Target, a peptidase A2 domain-containing protein from unclassified Chloroflexota: MISPYSTDYFPAAPTIEVNLGLPYETFRNGLLLAFVDTGADATIVPTRYLVELDAPIDNHKYARSQWGERRMVDIYVLDIGIGDSRILSVETIGDASGEEIVLGRDVLNKLILTLNGPNQFLELRA

Starting nanobody: QVQLVESGGGLVQAEGSLRLSCLVSGDISSNYNIGWYRQAPGKQREFVARINSLGKIKYADSVRGRFTISKDNSKKTLYLQMGSLQPEDTAVYYCRLLGRGDYWGQGTQVTVSS

Co-folded model of the target and the binder:
């Protein structure tokens, strides 16, 4: 599977289309663009999608910001569709202020991924 | 710890009706979904209906208009009123609560004969 970088951002960003769903349910209608971020520990989902899915809060955890501050975050358990794969029961962080899905290492470490910056695409192998 | 116990399953003729109950016990979150899922022999478990802690309801397309989910908070009981039953509705029906954990009942068999 090959996914072009998004040029809506500068510099162009590695992105991939994903789907979201509650465990044991069909995915929501419509693919969503997610940022690939190997620097993120966990996957982050804007709360508007969590509300649409009726996703309940699974847990509250402390997480560190990029400046080392601890803050309480809400955890939502989702299945994530990427290509033909369904990644089960991902503990995602809800993000009330952001607009983008961020795929962190919790998802990315389950994938074989090649970032081709000079040609501005990524390749995902199952 | 949450426990869910289903009851009300059985054998019913096509076009018949059945009411399932799920008794909920234990310490549950104020933010949750509770609902019904089913699994027919040789098939994957599938969503039927759910209601969240705010009372918002969702049905699978296959049961919309035929099934009604409700809850009685004073009795700590979730209900599924199943009408216009067809042989395709034959399955083990599971009660599930999602919220600070993912809890399932043991299931109750529903068999719809033609």
């Amino acid at each position: 599977m090959i996914s072009p970088y998004s040029t809506d951002y500068f510099p162009a960003a590695p992105t991939i289309e994903v789907n979201l769903g509650l465990p044991y349910e069909t995915f929501r209608n419509g693919l969503l663009l997610a940022f690939v971020d190997t620097g993120a520990d966990a996957t982050i989902v804007p709360t508007r999608y969590l509300v649409e899915l009726d996703a309940p809060i699974d847990n509250h955890k402390y997480a560190r910001s990029q400046w080392g501050e601890r803050r309480m975050v809400d955890i939502y358990v989702l299945d994530i569709g990427i290509g033909d794969s369904r990644i089960l029961s991902v503990e995602t962080i809800g993000d009330a202020s952001g607009e983008e899905i961020v795929l962190g290492r919790d998802v990315l470490n389950k994938l074989i991924l090649t970032l081709n910056g000079p040609n501005q695409f990524l390749e995902l192998r199952a | 710890q949450v426990q869910l116990v289903e009851s009300g399953g059985g054998l019913v003729q096509a076009e018949g009706s059945l009411r399932l109950s799920c008794l909920v016990s234990g310490d549950i979150s104020s933010n949750y979904n509770i609902g019904w899922y089913r699994q027919a022999p040789g098939k994957q478990r599938e969503f039927v209906a759910r209601i969240n802690s705010l009372g918002k309801i969702k049905y699978a397309d296959s049961v919309r208009g035929r099934f009604t989910i409700s809850k009685d908070n004073s009795k700590k009981t979730l209900y599924l009123q199943m009408g216009s039953l067809q042989p395709e509705d034959t399955a083990v029906y599971y009660c599930r609560l999602l919220g600070r954990g993912d809890y399932w009942g043991q299931g109750t068999q529903v068999t719809v004969s033609s």

The site on the target consists of a loop stretch from L22 to E25, a run from V51 to D58 that passes from helix through loop into strand, and the strand residue V77. It offers acidic side chains (E25, D54), packing surfaces (Y24, P56) and backbone groups available for hydrogen bonding. In the starting design, the nanobody's CDR1 lay over target P56, CDR2 faced E25 and D54, and CDR3 ran alongside I57 and D58, while framework residues met Y24 and E25.

Residues are numbered sequentially along each chain, not by an antibody scheme. All structures and binding outcomes here were computed, and none was measured.

## Variant 1: N31D

Binder N31, in CDR1, packed against target P56 and I57 and hydrogen-bonded to the I57 backbone. The mutation was predicted to be beneficial, and this became the best design so far. D31 kept the hydrogen bond and the P56 contact but no longer packed on I57. A carboxylate may accept a backbone hydrogen bond more strongly than an amide does, which could explain the gain.

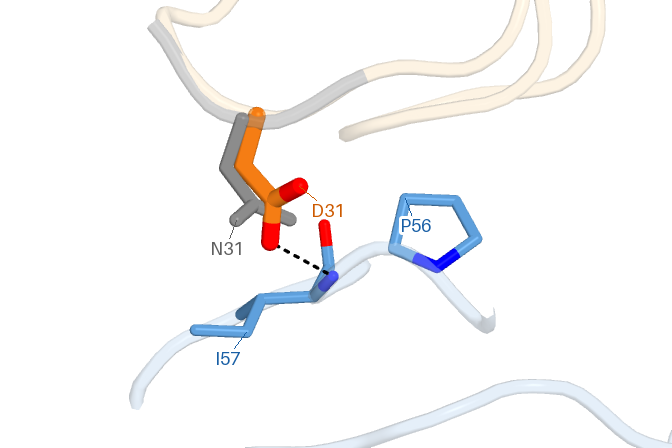
N31D beside target P56 and I57, with the old side chain in gray, the new one in orange and target residues in blue. Each close-up shows one of several predicted models, with close polar atoms joined by dashes; the discussion ignores those that don't recur across predictions.

## Variant 2: D31I and R96M

Binder D31 held the target's I57 backbone, and R96 in CDR3 hydrogen-bonded to the P23 backbone. Computed binding went down sharply, and the nanobody could not be placed reliably on the target. Neither hydrophobic replacement can make those side-chain hydrogen bonds, though their separate costs are unknown.

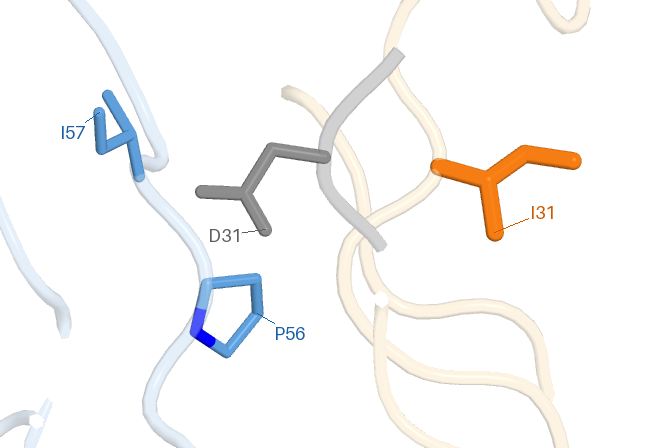
D31I near target P56 and I57, with the variant laid onto the earlier design's pose.

## Variant 3: D31N and K58V

This variant restored asparagine at binder position 31, over target P56, and replaced CDR2's K58, which formed a salt bridge with target E25. The pair was expected to hurt badly.

N31 resumed its original contacts, while V58 only grazed target R28 and D54. Binder Y37 stopped packing on Y24, and binder R50 lost its packing on E25 and sat near the like-charged R28. The drop exceeded the gain from N31D, suggesting that K58V added damage by unsettling this charged patch.

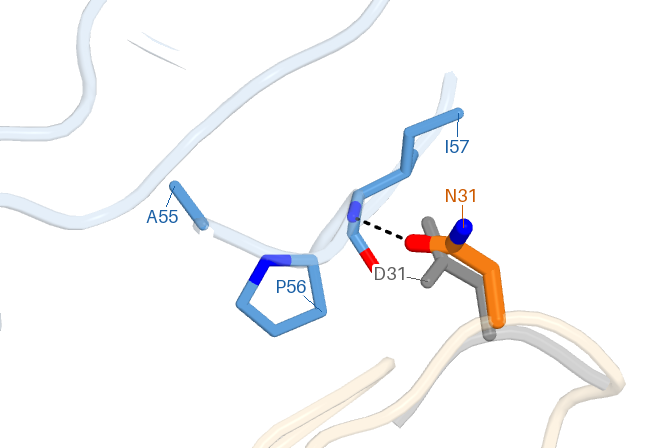
D31N with target A55, P56 and I57.

## Variant 4: R100G

In the best design so far, R100 of CDR3 made a backbone-to-backbone hydrogen bond with target I57. Removing its side chain was predicted to be neutral, and the mutation was not kept. G100 retained that bond, both it and binder G101 paired with the D58 backbone, and binder R96 packed on Y24. This position seemed to work mainly through its main chain.

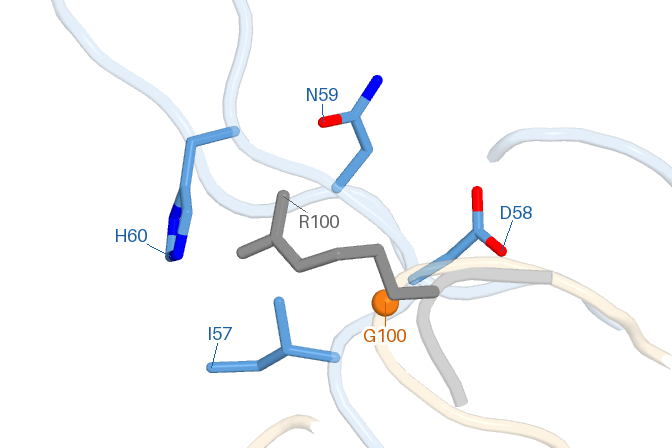
R100G alongside target I57, D58, N59 and H60.

## Variant 5: R96K and G101S

Both mutations fell in CDR3, where R96 bonded to the target's P23 backbone and the G101 backbone bonded to target D58. Together they were expected to reduce affinity greatly, and no dependable pose emerged. Lysine keeps the charge but lacks arginine's reach and hydrogen-bonding geometry, while serine restricts a backbone that glycine leaves flexible. Either could have been responsible.

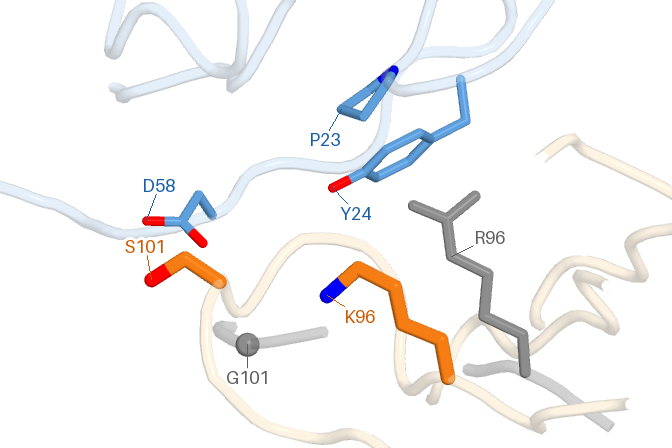
R96K and G101S with target P23, Y24 and D58.

## Variant 6: N52G and G101P

Binder N52, in CDR2, only brushed target D54, whereas G101 bonded to D58 through its backbone. The prediction was strongly deleterious, with the binding position left uncertain. Proline has no backbone NH and constrains the loop, making G101P a plausible cause, but the added flexibility from N52G cannot be excluded.

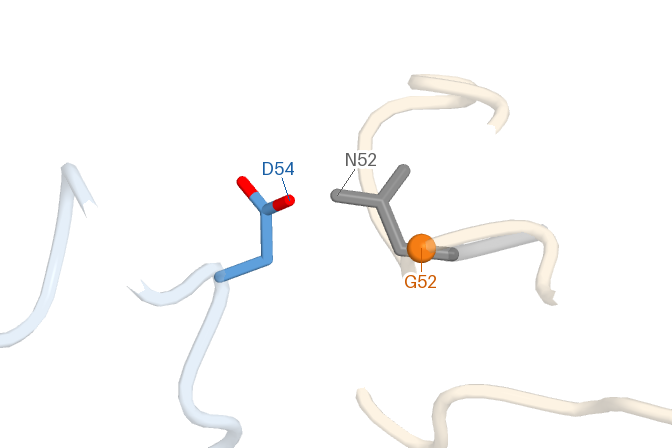
N52G near target D54, with the variant laid onto the earlier design's pose.

## Variant 7: N52F and R100L

Hydrophobic side chains replaced binder N52, at the edge of target D54, and R100, paired with the I57 backbone. Computed binding fell steeply, and the model settled on no convincing complex. Since position 100 had tolerated losing its side chain, a bulky ring beside the acidic D54 is a reasonable suspect, although leucine at 100 was never tested alone.

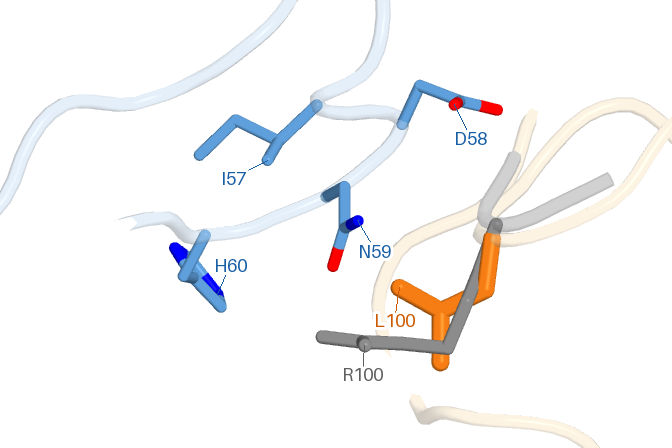
R100L by target I57, D58, N59 and H60, with the variant laid onto the earlier design's pose.

## Variant 8: R100K

Lysine replaced the binder arginine whose backbone bonded to target I57. Computed binding stayed about level, so the best design so far stood. K100 made the same bond, as expected for a contact that does not use the side chain.

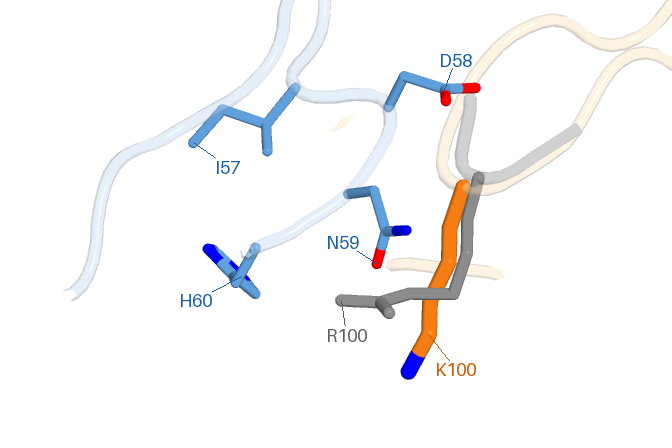
R100K next to target I57, D58, N59 and H60.

## Variant 9: R50L and R100Q

Binder R50, in CDR2, packed on target E25 and formed salt bridges with E25 and D54; R100 paired with the I57 backbone. These mutations were expected to hurt.

The nanobody adopted a different pose, with L50 against target P23 and Y24 and Q100 making no consistent contact. Losing the positive charge between two acidic residues probably freed it to shift, though R100Q may have contributed.

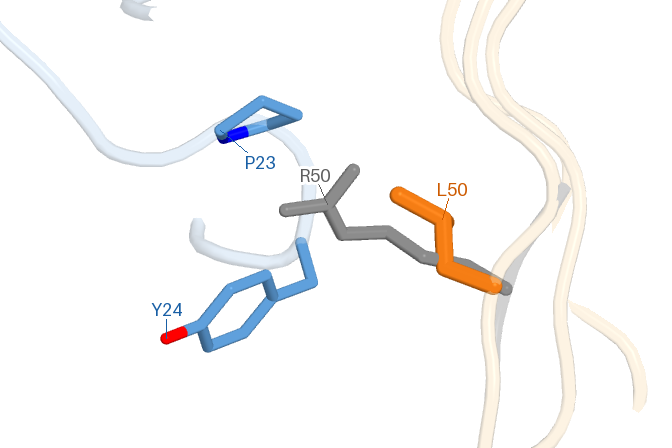
R50L with target P23 and Y24, with the old binder laid onto the new pose.

## Variant 10: N33K and R50N

Binder N33, in CDR1, packed on target P56 and hydrogen-bonded to the D54 backbone, while R50 bridged E25 and D54. A large loss of affinity was predicted, and no trustworthy pose was found. Asparagine cannot reproduce R50's salt bridges, and a lysine at 33 apparently did not compensate. It may itself have suited the nonpolar P56 ring poorly.

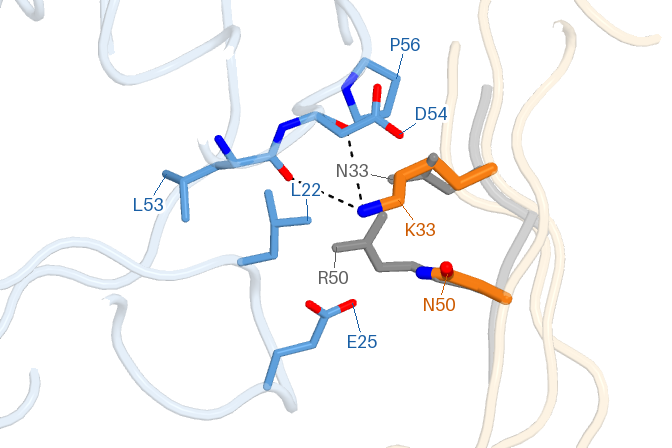
N33K and R50N among target L22, E25, L53, D54 and P56.

## Variant 11: L98M and R100G

In CDR3, L98 packed on target P56 and R100 bonded to the I57 backbone. The combination was expected to enhance affinity, and both mutations were carried forward.

M98 lightly touched P23, P56 and V77, and G100 kept the I57 bond. Binder R96 exchanged its P23 hydrogen bond for packing on Y24, G101 paired with the D58 backbone, and Y37 lost its bond to E25. Because R100G alone had been neutral, the gain likely came from methionine, alone or together with glycine. Its flexible chain may fit this nonpolar patch better than branched leucine.

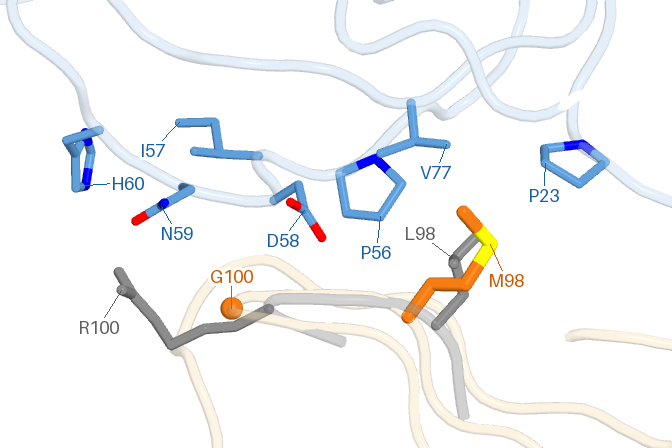
L98M and R100G with target P23, P56, I57, D58, N59, H60 and V77.

## Variant 12: D31Y

Binder D31 still packed on target P56 and bonded to the I57 backbone. With tyrosine in its place, computed binding went down. Y31 made only glancing contact with P56 and lost the hydrogen bond, although binder R96 regained its bond to P23. A short acceptor appears to serve here better than a large ring.

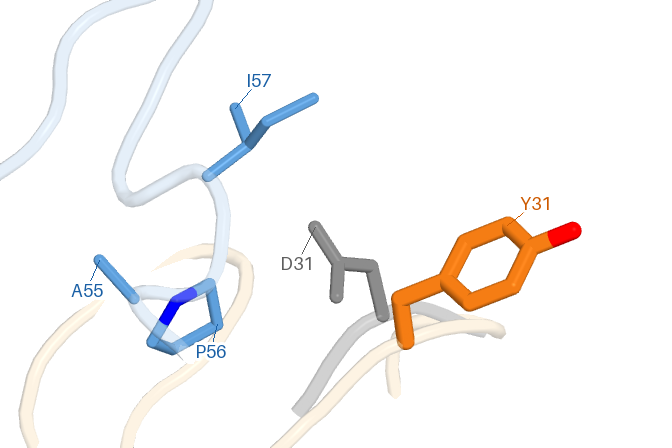
D31Y beside target A55, P56 and I57.

## Variant 13: N33L

Binder N33 bonded to the target's D54 backbone and rested against P56. Leucine was predicted to be neutral and was not adopted. L33 gave up the hydrogen bond but stayed on P56, while binder R50 gained packing on D54 and R96 bonded to P23. These gains may have offset the loss.

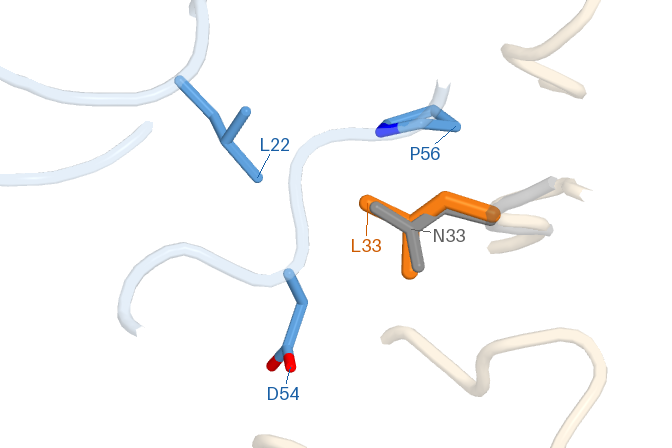
N33L with target L22, D54 and P56.

## Variant 14: D31N and N52P

Binder D31 held target P56 and the I57 backbone, and N52 lay at the fringe of D54. Changing both was predicted to be deleterious.

N31 kept only the P56 packing. P52 packed on D54, but binder K56 lost its packing and salt bridge there, and R50 stopped packing on E25. New hydrogen bonds from binder Y37, R50 and R96 to target E25, L53 and P23, respectively, evidently did not make up for this. Proline may have reshaped CDR2, but asparagine was already the less favored residue at 31.

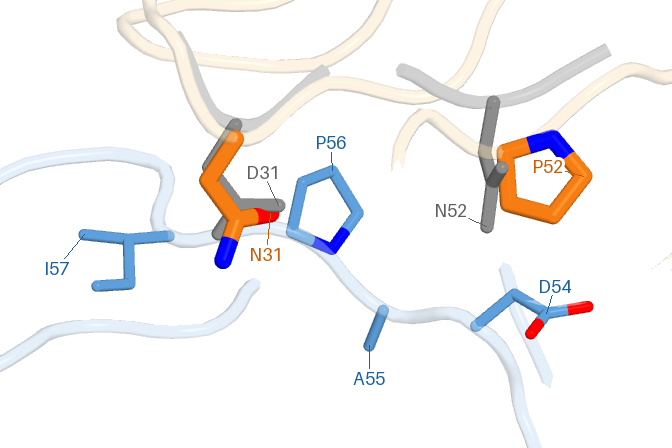
D31N and N52P near target D54, A55, P56 and I57.

## Variant 15: N33L and G100R

Leucine again replaced binder N33, which touched target D54 and P56, and arginine returned in place of G100, which paired with the I57 backbone. This was expected to help, and the variant became the best design so far.

L33 packed on P56 and R100 kept the backbone bond. Binder Y37 and R96 recovered their hydrogen bonds to E25 and P23, and R50 packed on D54. Meanwhile, K58's salt bridge to E25, R96's packing on Y24 and G101's pairing with the D58 backbone disappeared. N33L alone had been neutral, so the benefit may reflect arginine in the presence of M98, or the two mutations cooperating; the contacts do not settle it.

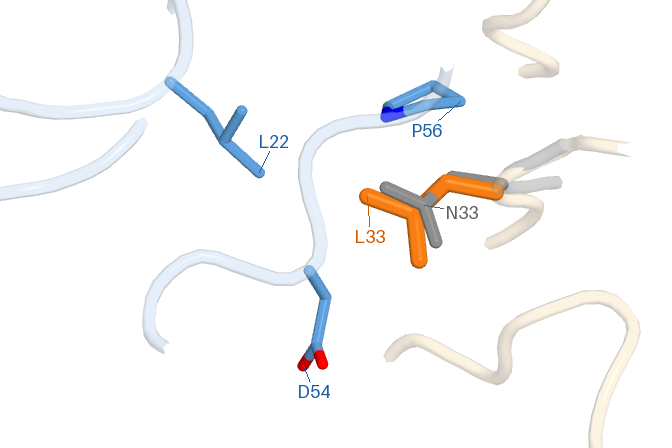
N33L amid target L22, D54 and P56.

## Variant 16: Y32M and R100E

Binder Y32, in CDR1, just reached target P56, and R100 bonded to the I57 backbone. Computed binding dropped by a wide margin.

E100 paired with the I57 and D58 backbones and hydrogen-bonded to H60, and binder F47, K58 and R96 also gained contacts. However, M32 had no lasting contact, D31 lost its hold on P56 and I57, and Y37 lost its bond to E25. Y32 may have supported CDR1, or glutamate may have been unfavorable near target D58.

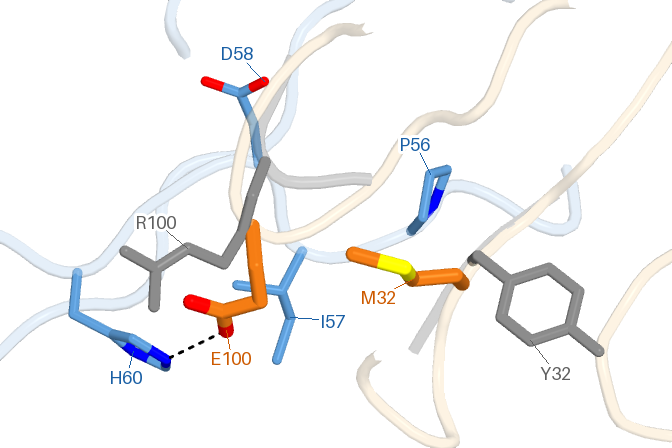
Y32M and R100E with target P56, I57, D58 and H60.

## What this target wants from a binder

The best design overall was variant 15, carrying N31D, N33L and L98M, with a confidently modelled interface and far better predicted binding than the start.

Final sequence: QVQLVESGGGLVQAEGSLRLSCLVSGDISSDYLIGWYRQAPGKQREFVARINSLGKIKYADSVRGRFTISKDNSKKTLYLQMGSLQPEDTAVYYCRLMGRGDYWGQGTQVTVSS

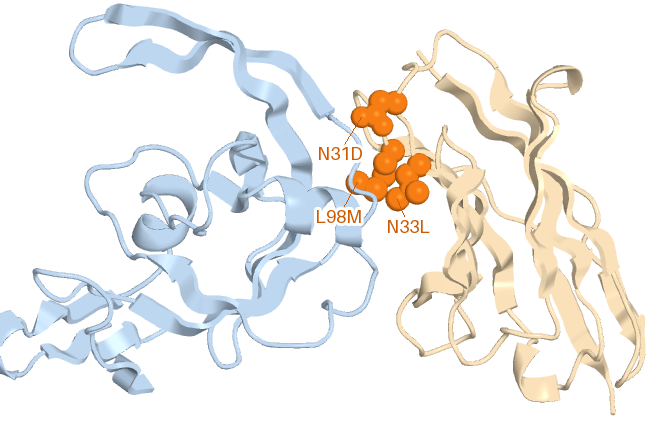
The whole final complex, with the target in pale blue, the binder in pale orange and side chains that differ from the start as orange spheres.

The predictions favor a short hydrogen-bond acceptor at binder position 31, best as aspartate, against the target's I57 backbone. Beside it, they favor methionine at 98 on P56, with leucine at 33 helpful only in combination. Target E25 and D54 were best met by positive charge, with binder R50 reaching both and K56 reaching D54. Framework Y37, R45 and W104 packed on target Y24, and F47 on E25.

In CDR3, the favored designs kept R96 near target P23 and Y24, and G101 against D58. Position 100 bonded to I57 through its backbone and tolerated arginine, lysine or glycine, with arginine in the final design.

The predictions argue against large or hydrophobic residues at 31. They also discourage replacing binder Y32, R50, N52, K58, R96 or G101, or putting leucine, glutamine or glutamate at 100, though those changes were tested only in pairs. Added contacts did not reliably raise computed binding when the hold on I57 or the acidic patch was lost.